# Side-chain preferences at the interface between a minibinder and NlpI

The target is the lipoprotein NlpI from Bacteroidota.

Target sequence: MRYFFTLFAIVFLLTSCNNKEDRSSKLIRDGIQKLYAAEFEEAMEIFQKSAKLNPKNPEAWFYIGAMYQNKQDFNTAIEYYSKAIDLKNDYADAYYNRGQCWFYLGDRNNSCDDWLLAENYGRENLNELLDKCN

Starting minibinder sequence: METPKQRSKQLLFIAKQFFSRVKKEGSKSSAVSRLENFIKLHADDLDEEDEAELRKLMAAALSE

Backbone model:
Amino acid sequence: MRYFFTLFAIVFLLTSCNNKEDRSSKLIRDGIQKLYAAEFEEAMEIFQKSAKLNPKNPEAWFYIGAMYQNKQDFNTAIEYYSKAIDLKNDYADAYYNRGQCWFYLGDRNNSCDDWLLAENYGRENLNELLDKCN
Amino acid sequence: METPKQRSKQLLFIAKQFFSRVKKEGSKSSAVSRLENFIKLHADDLDEEDEAELRKLMAAALSE
């Protein structure tokens, strides 16, 4: 009984910690399935749930930003991409998308800075976009 | 309120997001197959220009 209780407590603590991270990642995959079906409102709700469950998951904030960009709310998208970048400072796709948001807002300097960072962190095929930064 | 052109642009943007992720976590062929199915599923909402851009992404991925 006592031996069984001690082992159960250890397993419970370990599974609780891993469970939050695993569940947050599963929610991202579930949200992407909704994107595939073009169910954008449901995808947004799932990504928000993922961010609430694990606020340290940079993908959760990235996809929330993508949902706002998809709605053409570029200022709000920038805020969420910036949060993803704060959590993962080499997040090339987040820099790329934030650069697109700055571009639509007419801020060429911030757009070009972000696109250069996206290239630096491994985002490929940016030559055409960076030519616009002359 | 979405216009048909806005709907097509939304689908284009979203497809690029999941294509990038599937390519990184899976394979180029899996990502291409998934994008082809997406195009078929949403053919009524994708205009010709936006579909062509997605097919360019598929071709570029296969040639890497």
């Amino acid at each position: 009984m006592r031996y069984f209780f001690t082992l159960f407590a250890i397993v419970f603590l370990l599974t609780s910690c891993n469970n939050k991270e695993d569940r947050s990642s599963k929610l991202i995959r579930d949200g992407i399935q909704k994107l595939y079906a073009a169910e954008f409102e449901e995808a947004m709700e799932i990504f928000q749930k993922s961010a609430k469950l694990n606020p340290k998951n940079p993908e959760a904030w990235f996809y929330i930003g993508a949902m706002y960009q998809n709605k053409q709310d570029f200022n709000t998208a920038i805020e969420y991409y910036s949060k993803a970048i704060d959590l993962k400072n080499d997040y090339a796709d987040a820099y790329y998308n934030r650069g697109q948001c700055w571009f639509y807002l007419g801020d060429r300097n911030n757009s070009c800075d972000d696109w250069l960072l996206a290239e630096n962190y491994g985002r490929e095929n940016l030559n055409e976009l960076l030519d616009k930064c002359n | 309120m979405e216009t048909p052109k806005q709907r097509s642009k939304q689908l284009l943007f979203i497809a690029k997001q999941f294509f990038s992720r599937v390519k990184k976590e899976g394979s180029k062929s899996s990502a291409v197959s998934r994008l082809e199915n997406f195009i078929k599923l949403h053919a009524d909402d994708l205009d010709e220009e936006d579909e062509a851009e997605l097919r360019k992404l598929m071709a570029a991925a296969l040639s890497e």

All structures and binding outcomes described here are computational estimates, and none has been measured.

## Positions 21 and 14 on the binder's first helix

The Arg21Gln mutant is set against the working design, at this point the starting sequence, and its predicted binding is inferior. Arg21, on the binder's first helix, lies against the target's Ile28, Ile32 and Tyr63 and forms a salt bridge with its Glu59. Glutamine, shorter and uncharged, only grazes Glu59 and Tyr63. The decline could reflect the loss of nonpolar contact, of the charge pair, or of both. Arg21 is retained.

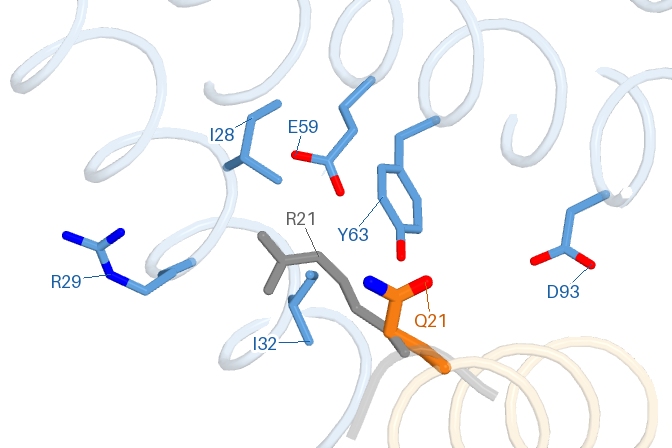
Arg21Gln near the target's Ile28, Ile32, Glu59 and Tyr63, with the old side chain in gray, the new one in orange and target residues in blue. Dashes in these pictures mark polar contacts in a single prediction; the text goes by what most predictions agree on, which may be fewer bonds.

Ile14Met makes for an essentially unchanged binder in the prediction. The binder's Ile14 rests against Leu35, Phe40 and Asn70 of the target, a largely hydrophobic patch. Methionine keeps these partners and also reaches the target's Met67, but the hydrogen bond from the binder's Gln10 to the backbone of Asn70 disappears. A flexible nonpolar chain appears to fit here without offering a net advantage, and the working design keeps isoleucine.

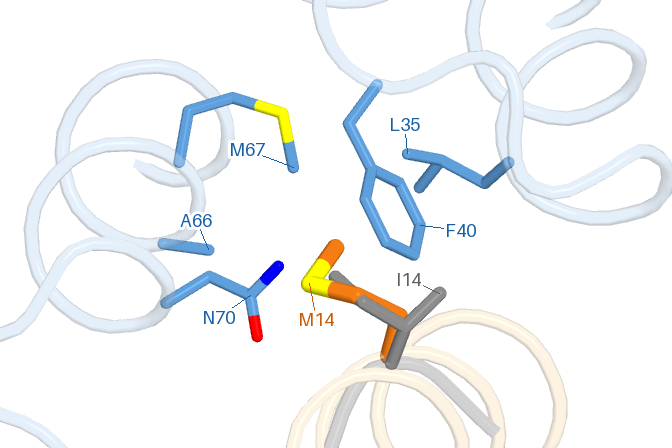
Ile14Met beside the target's Leu35, Phe40, Met67 and Asn70.

With Ile14Tyr, predicted engagement with the target fades. Tyrosine touches the same target residues as methionine and likewise costs Gln10 its hydrogen bond. In addition, Arg34 on the binder's second helix loses its packing against the target's Tyr36. The rigid ring may be too bulky to sit here without displacing its neighbours, and the mutation is not kept.

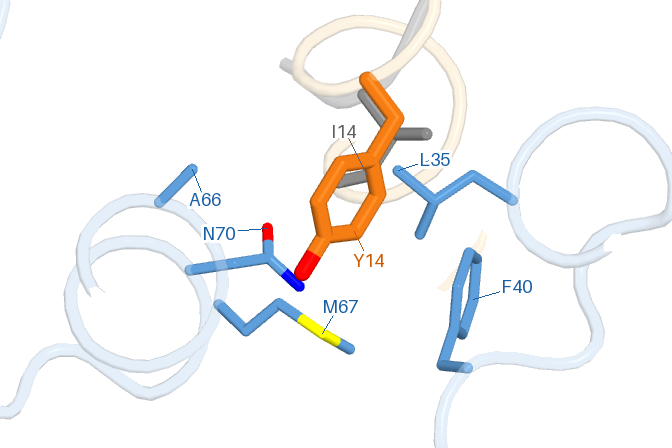
Ile14Tyr with Leu35, Phe40, Met67 and Asn70 of the target.

## Position 13 and the target's Ala66, Gln69 and Asn70

In the Phe13Gln mutant, predicted recognition of the target is far poorer. Phe13, on the binder's first helix, lays its ring against the target's Ala66, Gln69 and Asn70. With glutamine in its place, the binder cannot be positioned reliably on the target, so no new contacts can be described. A flexible polar side chain is presumably a poor substitute for the broad face of the ring.

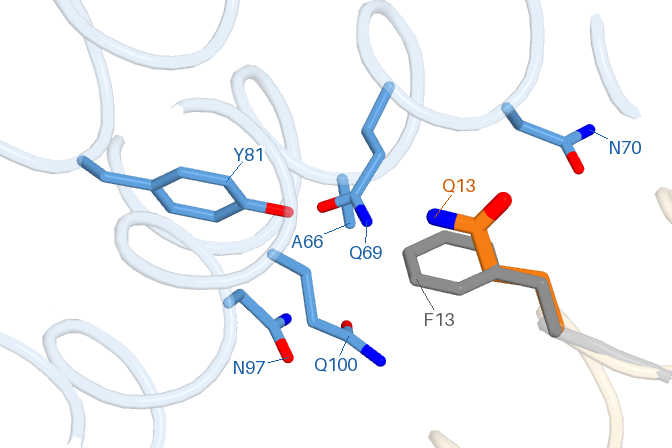
Phe13Gln, laid onto the working design's pose, near the target's Ala66, Gln69 and Asn70.

Phe13Leu yields a much looser binder in the model. Leucine preserves the hydrophobic character of the position, yet the docking is again too uncertain to interpret. Hydrophobicity alone therefore seems insufficient to replace the ring's contact with this stretch of target helix.

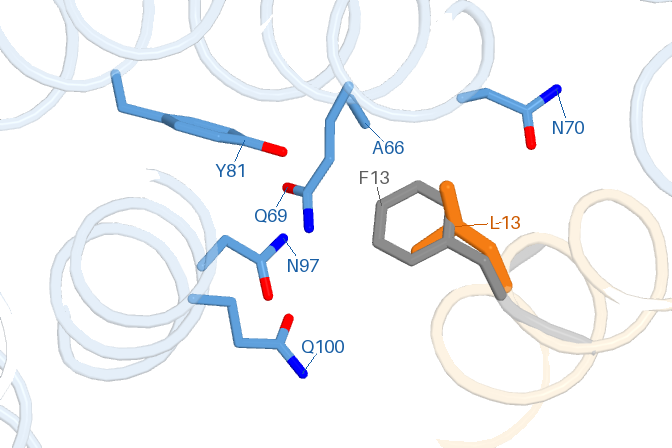
Phe13Leu superimposed on the working design's pose, with the target's Ala66, Gln69 and Asn70.

As for Phe13Met, the binder is predicted to bind far worse. Methionine is long and adaptable, but it too leaves the complex without a dependable arrangement. Together, these substitutions suggest that the site needs a flat aromatic surface, which can lie against both the methyl group of the target's Ala66 and the neighbouring amides. Phe13 stays.

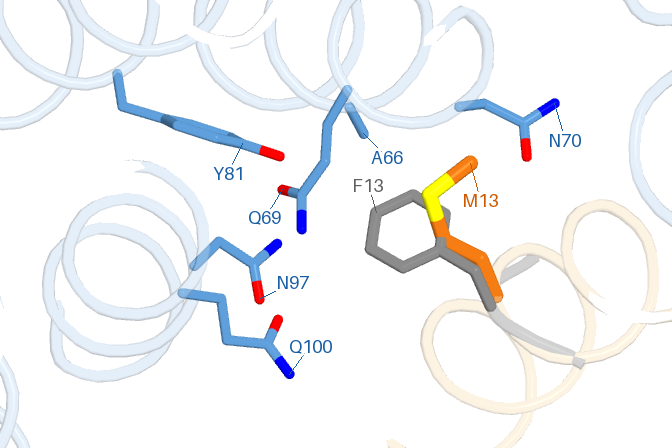
Phe13Met placed on the working design's pose, beside the target's Ala66, Gln69 and Asn70.

## Contacts with the target's Tyr36, Asn97 and Asp93

Set against the working design, the Phe38Leu mutant shows inferior predicted binding. Phe38, on the binder's second helix, leans on the target's Tyr36, and leucine does the same. The differences lie elsewhere: the binder's Arg21 comes away from the target's Tyr63, and its Arg34 no longer lies against Tyr36. The branched side chain may alter how the binder's helices settle on the target. The mutation is discarded.

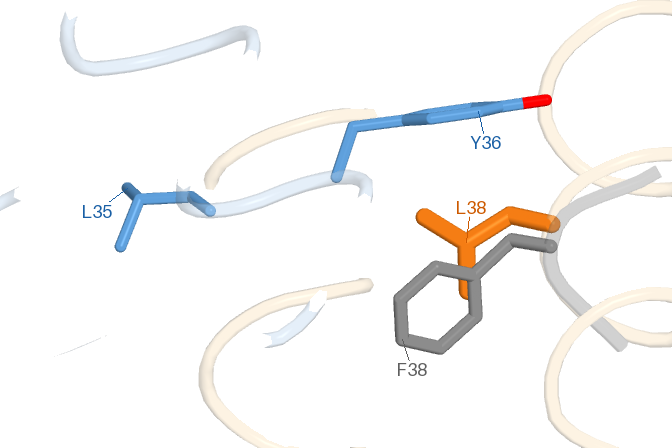
Phe38Leu next to the target's Leu35 and Tyr36.

Gln17Pro makes for a far worse binder by prediction. Gln17, within the binder's first helix, forms a hydrogen bond with the target's Asn97, whereas the mutant has no trustworthy bound structure. Proline cannot make that side-chain bond and also tends to kink a helix. Either effect could be responsible, and Gln17 remains.

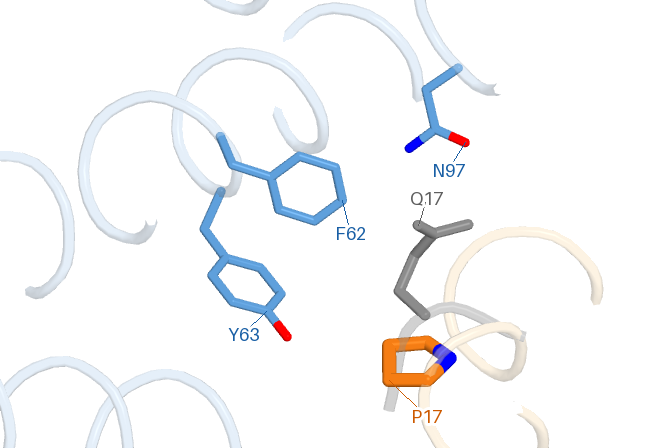
Gln17Pro, laid onto the working design's pose, near the target's Phe62, Tyr63 and Asn97.

The Lys24Tyr mutant's predicted engagement with the target remains about steady. Lys24, further along the binder's first helix, forms a salt bridge with the target's Asp93. Tyrosine finds no lasting partner, and the binder's Arg34 also stops packing against the target's Tyr36. The salt bridge thus seems to contribute little, as is common for charge pairs that compete with water. With nothing gained, lysine is kept.

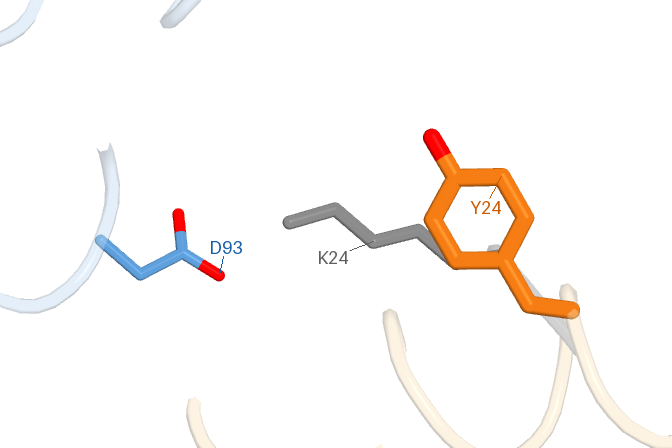
Lys24Tyr and the target's Asp93.

In the Asn37Ile mutant, modelled recognition of the target is poorer. Asn37, on the binder's second helix, only brushes the target's Tyr36. Isoleucine makes fuller contact with that ring, and the binder's Arg34 exchanges its packing against Tyr36 for a hydrogen bond involving the backbone. Meanwhile, the binder's Arg21 loses the target's Tyr63. The local gain may come at the expense of the overall fit, and the mutation is not adopted.

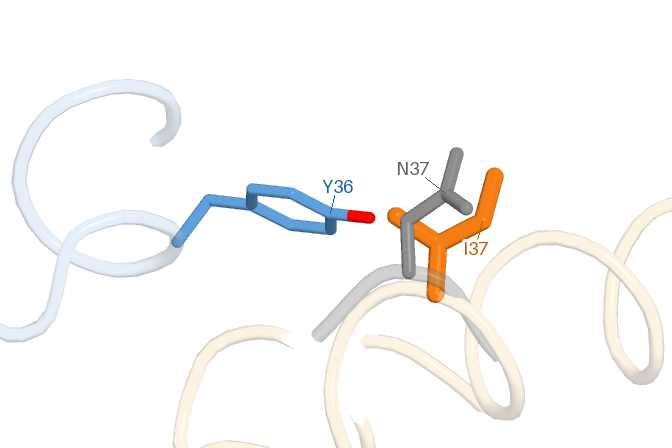
Asn37Ile beside Tyr36 of the target.

His42Asn is predicted to yield a looser binder. His42, on the second helix, forms a hydrogen bond with the backbone of the target's Tyr36 and lies against its Ala37 and Ala38, where a target helix gives way to a loop. Asparagine makes only glancing contact with the target's Tyr36 and Ala38, and the binder's Leu41 also separates from Tyr36. The small amide probably lacks the reach and surface of the imidazole ring, so histidine stays.

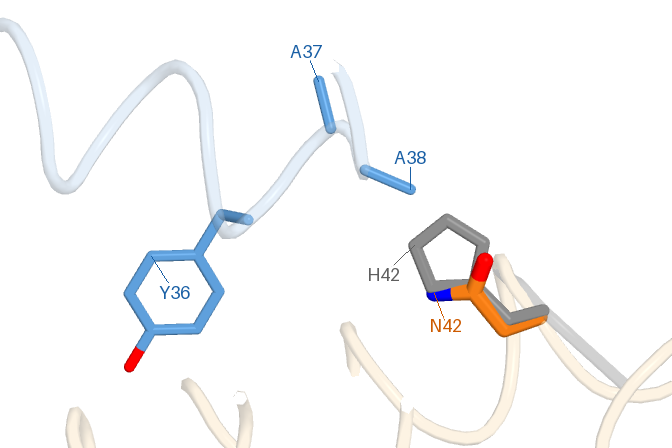
His42Asn with the target's Tyr36, Ala37 and Ala38.

As for Gln17Asn, the binder ends up with far worse predicted binding. Asparagine retains the amide with which Gln17 bonds to the target's Asn97, but on a chain one methylene shorter, and no reliable complex emerges. The amide may now fall short of its partner. Asparagine is also less favourable in helices than glutamine, so reach and helix stability are both plausible explanations, as with proline. The working design is unchanged.

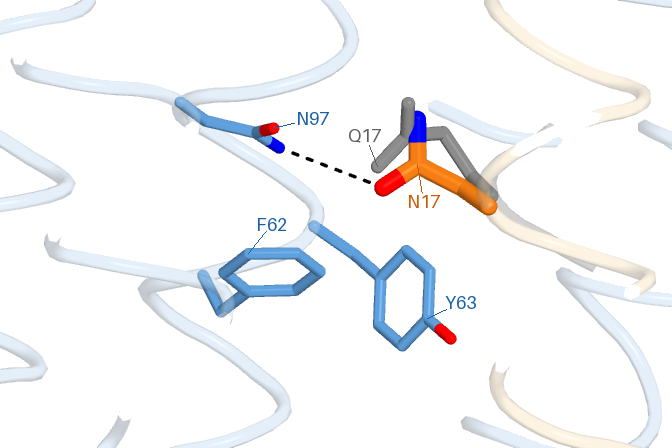
Gln17Asn near the target's Phe62, Tyr63 and Asn97.

## The target surface from Ile28 to Phe40, and its Asp93

The Arg21Tyr mutant is set against the working design, and its predicted binding is superior. Tyrosine gives up the salt bridge with the target's Glu59, keeps the contacts with Ile28, Ile32 and Tyr63, and adds one with Arg29. A broad ring plausibly covers this largely nonpolar surface better than an arginine chain does. In hindsight, the glutamine mutant probably suffered more from lost packing than from lost charge. Arg21Tyr is carried into the working design.

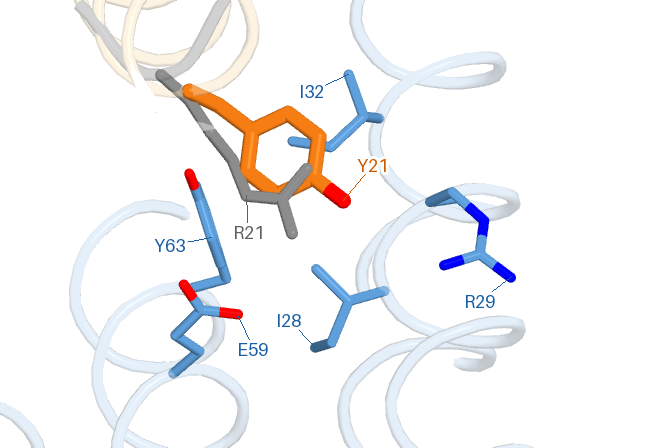
Arg21Tyr among the target's Ile28, Arg29, Ile32, Glu59 and Tyr63.

Ile14Glu, made in this new background, makes for a far worse predicted binder. Isoleucine's contacts with the target's Leu35, Phe40 and Asn70 give way to a complex that cannot be modelled with confidence. Burying a carboxylate against leucine and phenylalanine would be costly, which fits the tolerance of this position for methionine and its milder penalty for tyrosine. Ile14 is retained.

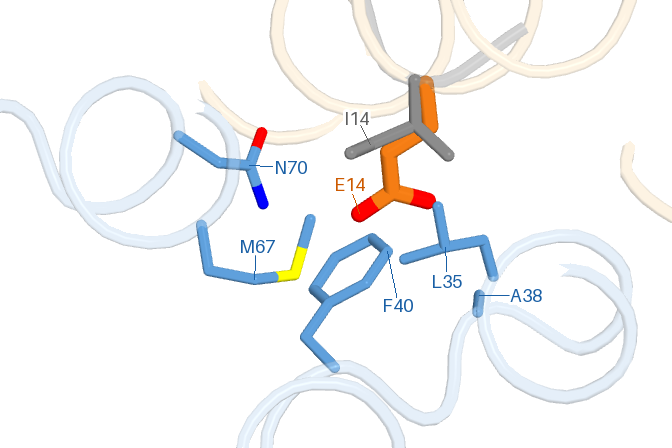
Ile14Glu, laid onto the working design's pose, near the target's Leu35, Phe40, Met67 and Asn70.

With Phe38Ile, predicted engagement with the target fades sharply. Isoleucine still touches the target's Tyr36, and the binder's Phe18 gains contact with the target's Ile32. However, the binder's Tyr21 loses the target's Tyr63, and its Leu41 loses Tyr36. As with leucine, a branched side chain seems to disturb contacts on both helices. Branching next to the backbone is especially awkward in a helix, which may explain the larger penalty. The mutation is set aside.

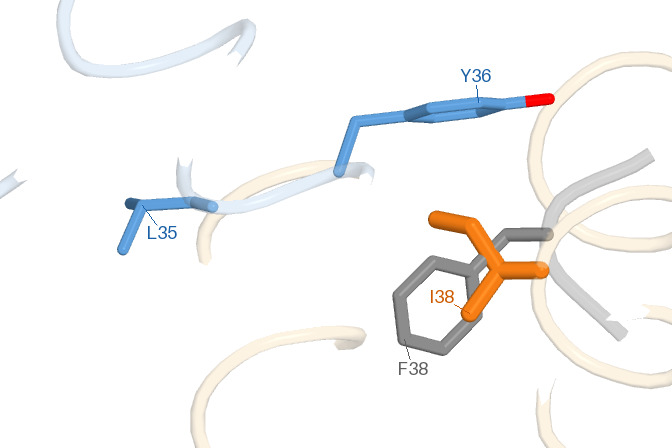
Phe38Ile beside the target's Leu35 and Tyr36.

In the Ser20Tyr mutant, computed recognition of the target is poorer. Ser20, on the binder's first helix, forms a hydrogen bond with the target's Asp93, whereas the much larger tyrosine lies against the target's Arg123 instead. The binder's Phe18 gains the target's Ile32, but Tyr21 again parts from the target's Tyr63. The new contacts apparently do not repay these losses, and serine stays.

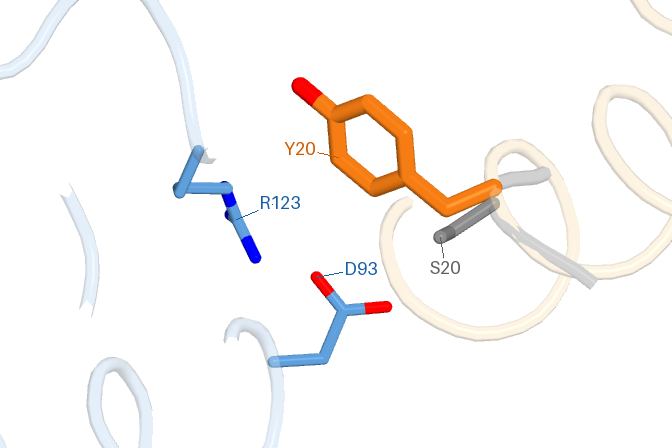
Ser20Tyr with the target's Asp93 and Arg123.

Tyr21Val is predicted to yield a much looser binder. Where tyrosine spans the target's Ile28, Arg29, Ile32 and Tyr63, valine only skims Ile32 and Tyr63. Nonpolar character is evidently not enough. Across the residues tried here, the results suggest a need for both length and broad packing surface, and Tyr21 is kept.

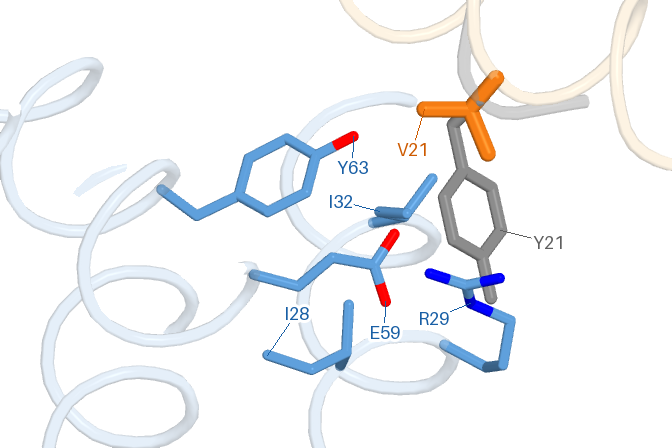
Tyr21Val near the target's Ile28, Arg29, Ile32 and Tyr63.

As for Phe38Ala, the binder is predicted to bind better. Despite its size, alanine still contacts the target's Tyr36. The binder's Phe18 gains the target's Ile32, and its His42 recovers contact with the target's Ala38. The Phe18 contact also appeared in poorer mutants, so it cannot account for the gain alone. A small, helix-favouring residue may let the binder settle closely without the losses seen with leucine and isoleucine. Phe38Ala joins the working design.

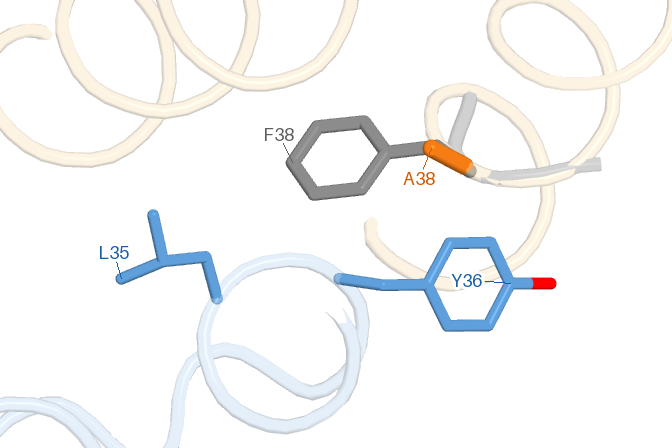
Phe38Ala next to the target's Leu35 and Tyr36.

Set against this working design, the Arg7Asn mutant has far inferior predicted binding. Arg7, early in the binder's first helix, only grazes the target's Ala38 and Phe40, and asparagine makes no persistent contact. So small a change in contacts does not explain so large a decline. Reduced helix stability or the loss of positive charge may contribute, and arginine is retained.

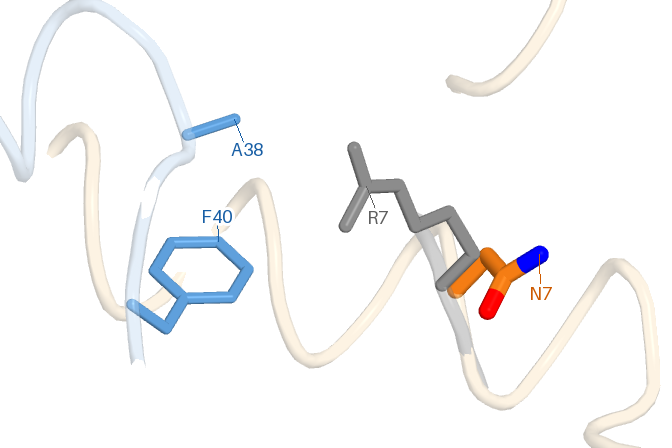
Arg7Asn near the target's Ala38 and Phe40.

## The interface as a whole

The best design overall is Arg21Tyr/Phe38Ala, which has a confidently modelled interface and is predicted to bind better than the starting design.

Final minibinder sequence: METPKQRSKQLLFIAKQFFSYVKKEGSKSSAVSRLENAIKLHADDLDEEDEAELRKLMAAALSE

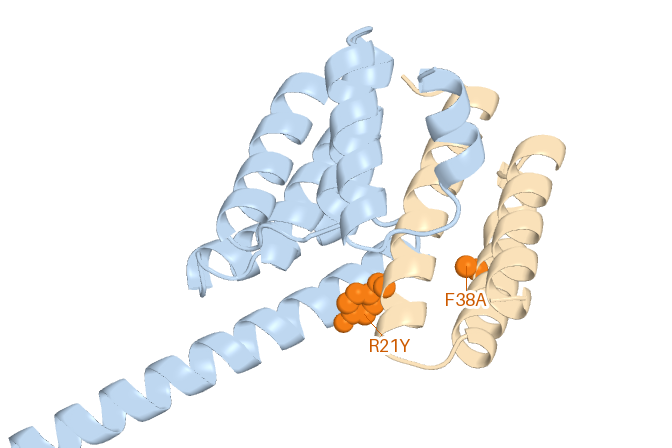
The final complex, with the target in pale blue, the binder in pale orange and the side chains that differ from the starting design as orange spheres.

The predictions favour a binder whose first helix carries much of the interface. They call for phenylalanine at position 13, against the target's Ala66, Gln69 and Asn70, and a moderately sized nonpolar residue at 14, isoleucine or methionine, against its Leu35 and Phe40. Glutamine is preferred at 17 to reach the target's Asn97, and serine at 20 to bond with its Asp93. At 21, tyrosine covers the target's Ile28, Arg29, Ile32 and Tyr63 and is favoured over arginine with its salt bridge. The charge pair at 24 appears dispensable, whereas Arg7 is worth preserving despite its scant contact.

On the second helix, the predictions favour a close fit around the target's Tyr36, with alanine at binder position 38 and histidine at 42 bonding to the target backbone. The binder's Phe18 and Leu41 also contact Tyr36, although neither was varied.

The choices to avoid, according to these predictions, are non-aromatic residues at 13, a negative charge or bulky ring at 14, proline or a shortened amide at 17, tyrosine at 20, and shorter side chains at 21. The same holds for isoleucine at 37, branched aliphatic residues at 38, and asparagine at 7 or 42. An added contact is not in itself favoured, particularly when it comes with the separation of binder residue 21 from the target's Tyr63.